Mutating a minibinder against a matrixin family metalloprotease

The target is a matrixin family metalloprotease from a Bdellovibrionales bacterium, possibly a single domain of the protein: MSTGHRSLIWLVIVGWTTLGFRPYPGAHSYPVDNSSSANSKVFVVYTNAADTVTNDLPTDDTLGAGTLTVSQIMDSVFTDYNSIGGSFLTLVDTSDSDYSVANAENRTLTIQFGNSFGNSTGEARPTWDGDSIVGCTITARSSILDSAKEFVAIMTHEIGHCLGLDHPQESNNAIMSYFRSEDMIRLQIDDKMGITYLYPQDSEANKESPTLGLTCARK

The starting binder is a 65-residue miniprotein: MARYPYFSKKGAELYIDVKRRILRGEFSSLDEALASIKGKVSEDTYEELKERIEQIVEEVERSRR

Predicted complex (target, then binder):
């Protein structure tokens, strides 16, 4: 009950406030914006970058076949989040030229690989200040290095929590779903809409480019 | 850039809300679901949402068989 149902227990504890999937009214998000490329960034700090991960990904995955390292998988997960068309959100690691202690103070996401945490393979623990996420720590079992499929799925899911997403209660077609199939390892449209809501390229205060204006009109 | 940012913040919100309400059975018809968003976003965003809402309703109806 305790570990295998911790996500369900958390949902029940919060469930009296969220009968349906709602990742955003009163939701927390990092205090980033699209006023500059530097201001759009959340800095991901992770270890084990050079470690090899067993590649059991589908042959048509963008990572392809061949030897994979943790850093290659992390870059792929970042690319998925950074490619969401309605979102300005930009995940980078600490090699990014905008990284500094000052720039990262309230915009850091830390990933730790460690010993078993009961039955949980990964867990995100955000730190909040008002409506803002001002830090987040993901702890994950080292055993996910034995499966790139599991690694991609767990990191995509837990990073989603750190960015402010919750679990949809009725949909199983989201990486954030309790009921997702084991073969679902990447962002789905529901997840992308949640991120777009939290980190919108096109917000009330944003200037529109001609393309963005036409996109609002579509075509 | 990705396919488009034609899902603005409001468009993304409506997608999430309407999908949740469809899955909960809160609409009696596809037309009712579509009426709930018409006029709340640009016409292009509405058409894109409509396409996705149609797919969701079709999937739900298939799963109820």
């Amino acid at each position: 009950m305790s570990t295998g149902h911790r996500s369900l227990i958390w949902l029940v504890i919060v469930g009296w406030t969220t009968l349906g999937f709602r990742p955003y009214p009163g939701a927390h998000s990092y205090p980033v914006d699209n006023s500059s490329s530097a201001n759009s960034k959340v800095f991901v700090v992770y270890t084990n970058a050079a470690d090899t991960v067993t590649n059991d990904l589908p042959t048509d995955d963008t990572l392809g076949a061949g030897t994979l390292t943790v850093s290659q998988i992390m870059d792929s997960v970042f690319t998925d989040y950074n490619s969401i068309g309605g979102s300005f959100l930009t995940l980078v690691d600490t090699s990014d030229s905008d990284y500094s202690v000052a720039n990262a103070e309230n915009r850091t996401l830390t990933i730790q690989f460690g010993n078993s945490f009961g039955n949980s393979t990964g867990e995100a623990r955000p730190t909040w200040d008002g409506d803002s996420i001002v830090g987040c720590t993901i702890t994950a079992r080292s055993s996910i290095l034995d499966s790139a499929k599991e690694f991609v799925a767990i990191m995509t899911h837990e990073i989603g929590h750190c960015l402010g997403l919750d679990h949809p209660q009725e949909s199983n077609n989201a990486i954030m779903s309790y009921f997702r199939s084991e073969d679902m390892i990447r962002l789905q449209i529901d997840d992308k809409m949640g991120i777009t809501y939290l980190y919108p390229q096109d917000s009330e205060a944003n200037k529109e480019s001609p393309t963005l204006g036409l996109t609002c009109a579509r075509k | 850039m990705a396919r488009y940012p034609y899902f603005s913040k409001k468009g993304a919100e409506l997608y999430i809300d309407v999908k949740r309400r469809i899955l909960r059975g809160e609409f009696s018809s596809l037309d009712e679901a579509l009426a709930s968003i018409k006029g709340k976003v640009s016409e292009d965003t509405y058409e894109e949402l409509k396409e996705r809402i149609e797919q969701i309703v079709e999937e739900v109806e298939r799963s109820r068989r």

The site centres on a target helix bearing I189, D190, M193, T196 and Y197. Around it lie loops carrying Y24, E170 and S171, and a long stretch from P200 to T215. The binder lays its first helix across this surface, with its opening loop and third helix alongside. Every structure and outcome here is a computational prediction, not a measurement. Each mutant is compared with the parent sequence, meaning the best design so far.

L23P/D44L is predicted to be very harmful. Binder L23, in the first helix, packs against target E170 and S171, while D44, in the third, only grazes target L214. The mutant has no reliable docked position. Proline lacks the backbone hydrogen a helix needs, which makes it a suspect, but the two mutations cannot be separated.

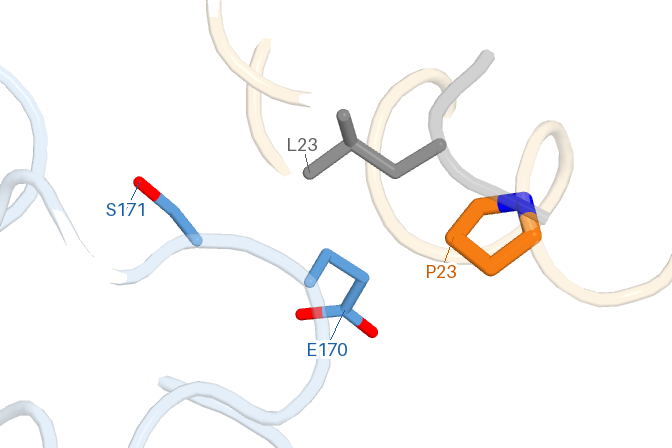
L23P beside target E170 and S171, with the old side chain gray, the new one orange and target residues blue. Throughout, dashed lines are the polar contacts of just the one model drawn; the description keeps to bonds found in a majority of the models.

Y15F/D44K underperforms badly in silico. In the first helix, Y15 rests on target D190 and M193 and hydrogen-bonds to D190. Phenylalanine keeps the ring but drops the hydroxyl, and the model can no longer place the binder with confidence. The lost bond may matter, although the charge reversal at binder position 44 could also be responsible.

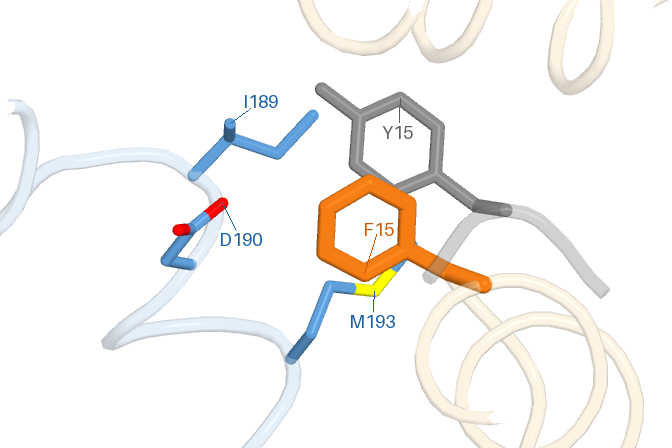
Y15F with target I189, D190 and M193.

I16Y is less likely to bind, by the model. The first-helix isoleucine packs against target Y24 and M193. Tyrosine keeps both, adds G194 and hydrogen-bonds to the backbone of D190 and G194. However, the binder shifts, and its K19, L23 and R24 lose packing against target D190, S171 and E170, respectively. The larger ring seems to gain local contacts at its neighbours' expense.

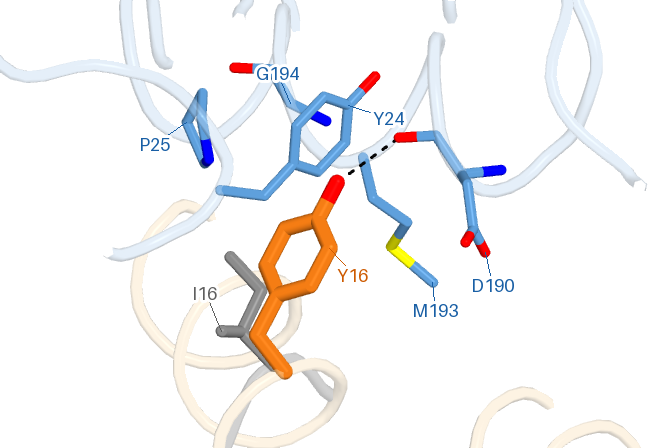
I16Y with target Y24, P25, D190, M193 and G194.

With I16V, the prediction is much worse than for the parent sequence. Valine, one carbon shorter, still touches target Y24 but loses M193, and the binder moves. Together with the tyrosine result, this suggests a space suited to a medium-sized hydrophobic side chain.

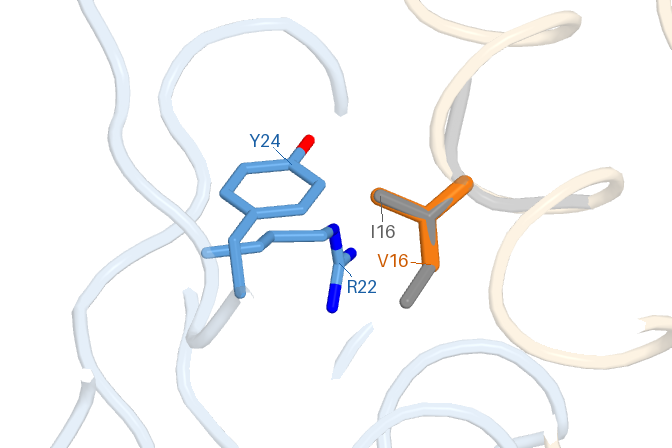
I16V with target R22 and Y24.

R24Y underperforms in silico. This first-helix arginine forms a salt bridge with target E170, which the uncharged tyrosine hardly reaches. The binder repositions, bringing its Y6 against target L212 and its S42 against E208, but these contacts apparently do not make up for the charge pair.

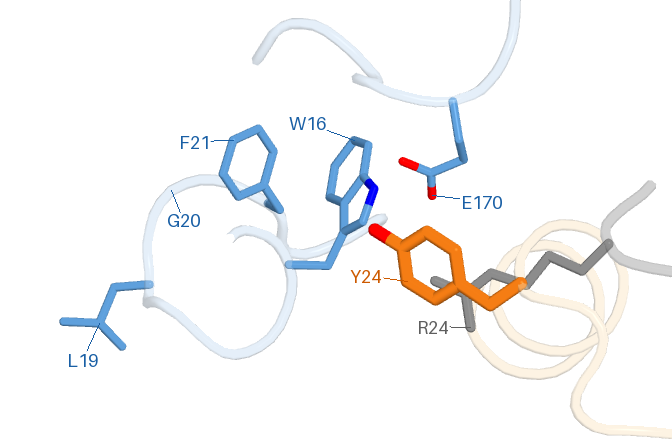
R24Y with target W16, L19, G20, F21 and E170.

Y6K/D44Y outperforms the parent sequence in silico and takes its place. In the opening loop, Y6 only brushes target T215 and R218; after a shift in the binder's position, K6 packs against target G85. Binder position 44 goes from grazing L214 to making no lasting contact. These small changes do not readily explain the gain, and neither mutation can be credited alone.

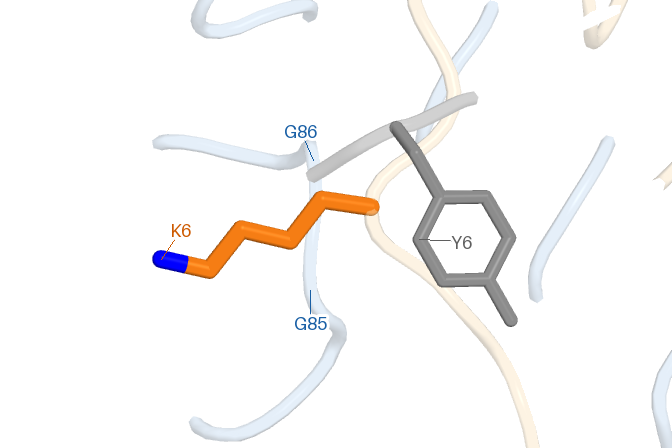
Y6K with target G85 and G86.

Y4L, made on this new parent sequence, is predicted to be harmful. From the opening loop, Y4 packs against target I84, G85, K192 and M193, and hydrogen-bonds to T196 and the backbone of K192 and M193. Leucine has neither the reach nor the hydroxyl, and merely skims G85 and K192. The binder shifts and gains a hydrogen bond from its T45 to target E208, evidently too little compensation.

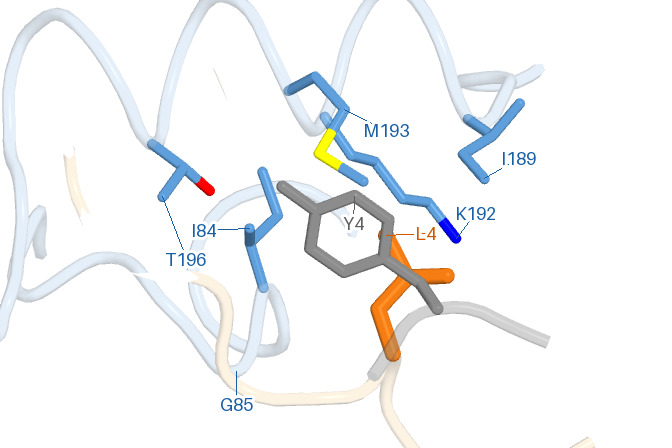
Y4L with target I84, G85, I189, K192, M193 and T196.

K40R/T45Q is predicted to be harmless but no help, so the parent sequence stays. Binder loop position 40 trades a faint touch on target E208 for one on K207, and third-helix position 45 has no persistent contact either way. Such conservative swaps at the margin probably have little to disturb.

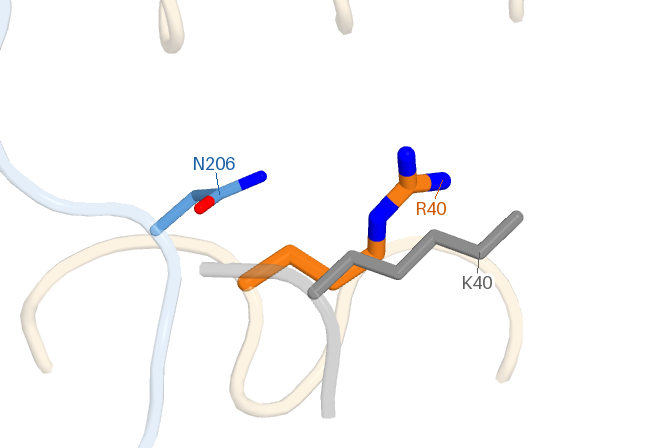
K40R with target N206.

K19Y is far less likely to bind, by the model. K19, in the first helix, packs against target D190 and forms a salt bridge with it. With a bulky, neutral ring there, no dependable complex emerges. Because this mutation comes alone, it points directly to the lysine, and probably to its charge.

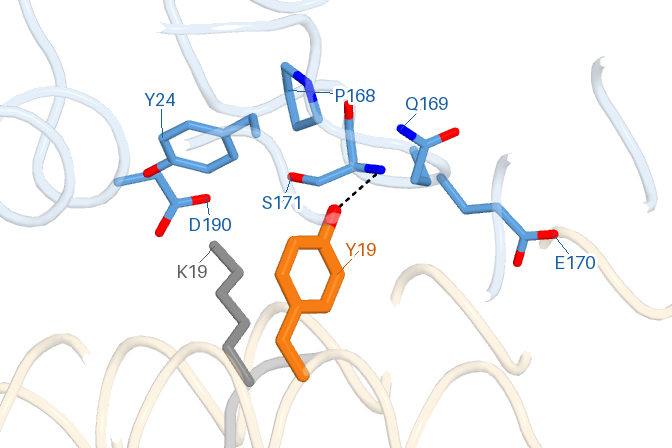
K19Y with target Y24, P168, Q169, E170, S171 and D190.

For K9D/Y44K, the predicted harm is large. K9, early in the first helix, lies against target Y197 and P200 and hydrogen-bonds to the Y197 backbone, whereas binder Y44 has no stable contact. The mutant cannot be docked convincingly. Aspartate is short and brings negative charge near the acidic target loop holding D202 and E204, a plausible cause, though Y44K may contribute.

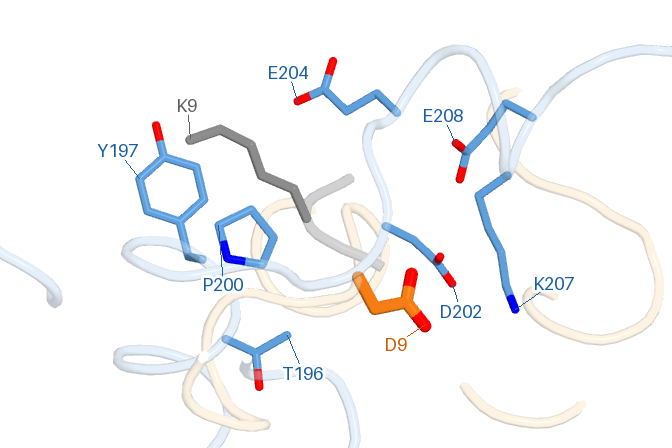
K9D with target T196, Y197, P200, D202, E204, K207 and E208.

F7I/E47P underperforms the parent sequence in silico. At opening-loop position 7, isoleucine keeps phenylalanine's contact with target M193 and adds T196. Position 47 stays clear of the target, but proline may distort the third helix there. The binder slides, engaging target E208 through its S8 and S42, while K9 loses its bond to target Y197, I16 leaves target Y24 and L23 leaves S171. Either mutation could drive this.

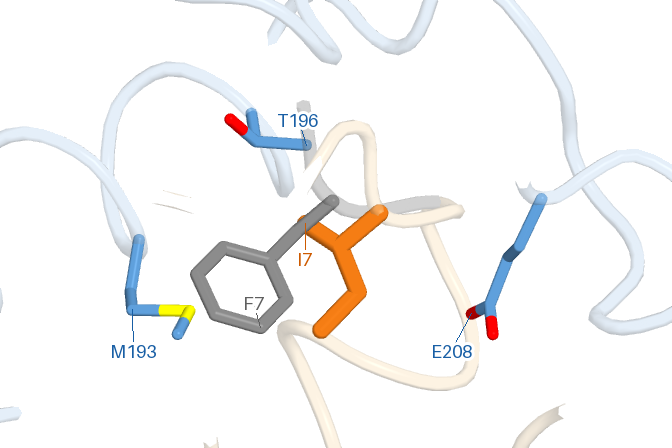
F7I with target M193, T196 and E208.

K19P is predicted to be severely harmful. Proline gives up the salt bridge to target D190, makes no steady contact of its own and probably strains the first helix. In the displaced binder, F7 meets target I189 and S8 meets E208, but K9 loses its hydrogen bond to Y197, and I16 comes off both target Y24 and M193.

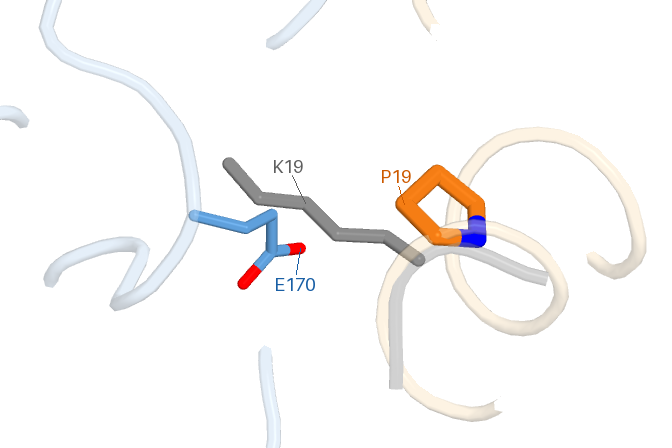
K19P with target E170.

By the model, D17K/K19F is much less likely to bind. D17, in the first helix, has no regular partner on the target, while K19F again removes the charge facing target D190. No trustworthy arrangement is found. The other substitutions at 19 make K19F the likelier cause, without clearing D17K.

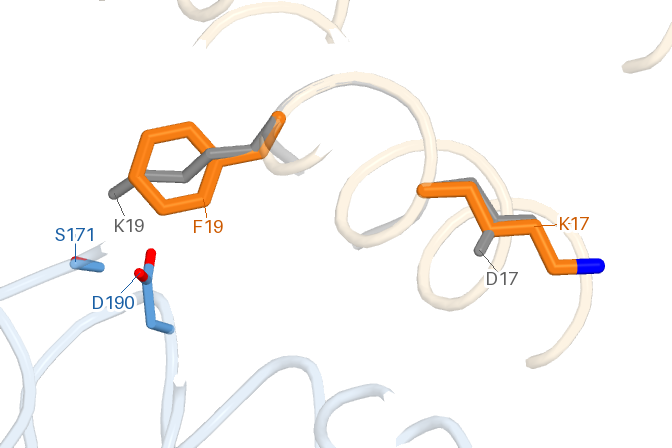
K19F and D17K with target S171 and D190.

K9Y falls far short of the parent sequence in silico. The lysine's packing on target Y197 and P200 and its hydrogen bond give way to an uncertain placement of the whole binder. Since both an acid and a neutral ring fare poorly here, the position seems to want a long, flexible, positive side chain.

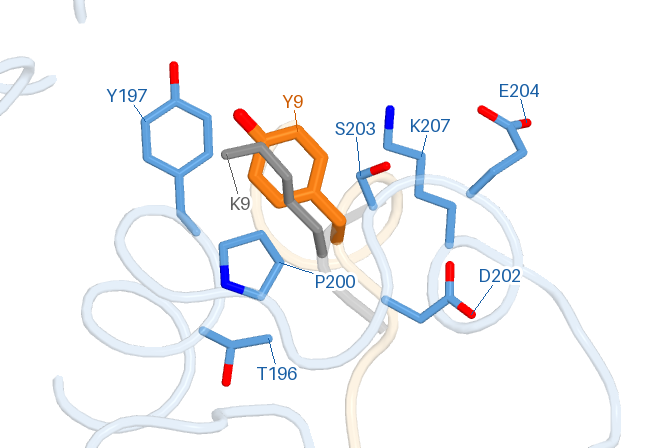
K9Y with target T196, Y197, P200, D202, S203, E204 and K207.

F7D is predicted to be helpful and becomes the parent sequence. The phenylalanine packs against target M193, whereas aspartate only lightly touches D202 and T211. The binder resettles: its Y4 now packs on target S209 and P210 and its K6 on D202, although I16 loses target Y24. The benefit probably comes from this rearrangement of the opening loop, since the aspartate itself contacts so little.

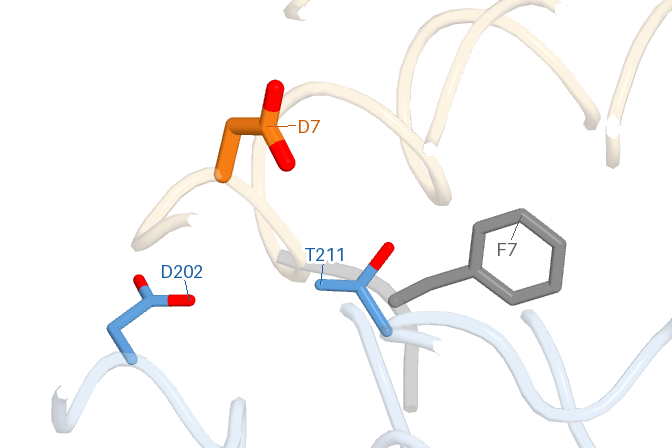
F7D with target D202 and T211.

P5Y/L23V is less likely to bind than this parent sequence, by the model. In the opening loop, P5 just reaches target T211, and tyrosine makes no sustained contact. The shorter V23 keeps target E170 but loses S171, while binder R20 gains packing on E170. A looser loop or poorer packing at 23 could each explain the decline.

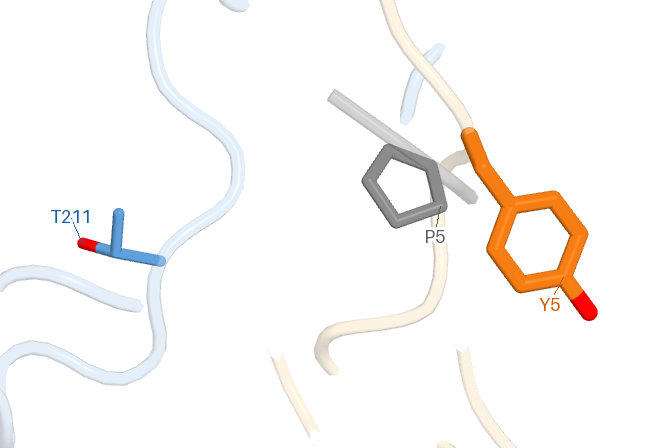
P5Y with target T211.

L49V underperforms by a wide margin in silico. From the third helix, L49 packs against target L212. Valine only skims L212 and L214, and the binder shifts. Leucine's extra reach appears necessary for this hydrophobic contact, and valine is also a poorer helix former.

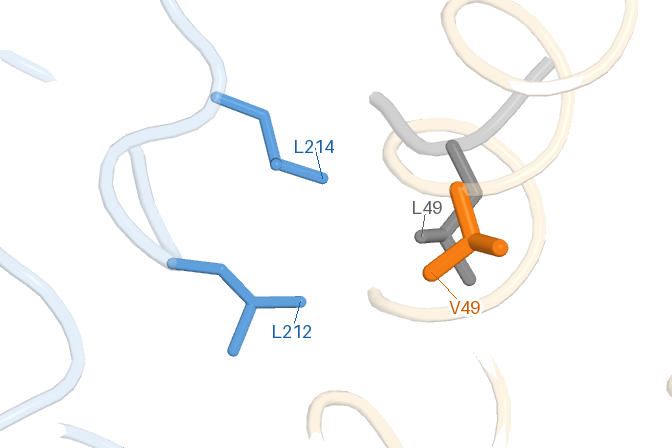
L49V with target L212 and L214.

The best design overall carries Y6K/F7D/D44Y, has a confidently modelled interface and far outperforms the starting binder in silico: MARYPKDSKKGAELYIDVKRRILRGEFSSLDEALASIKGKVSEYTYEELKERIEQIVEEVERSRR

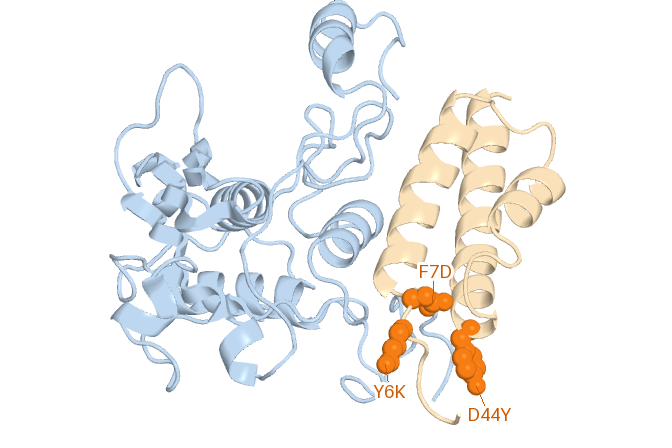
The final complex, with the target pale blue, the binder pale orange and side chains that differ from the start as orange spheres.

The predictions favor a first helix held by positive side chains: binder K9 against target Y197 and P200, K19 paired with D190, and R24 paired with E170. Between them, they favor a medium-sized hydrophobic residue at 16, where isoleucine finally packs on target P25 and M193. Binder A12 sits against M193, T196 and Y197 but is never varied. Y15, bonded to D190, and L23, against E170 and S171, look worth keeping, though each changes only alongside another mutation.

In the third helix, the model prefers leucine at 49 against target L212, while the unvaried E48 hydrogen-bonds along target L212 to T215. In the opening loop, it prefers tyrosine to leucine at 4 and aspartate to phenylalanine at 7. The changes to avoid, on these predictions, are removing the positive charges at 9, 19 or 24, enlarging or shrinking I16, shortening L49, and putting proline into a helix. Extra contacts at one position are not predicted to pay when they pull the first helix off its partners.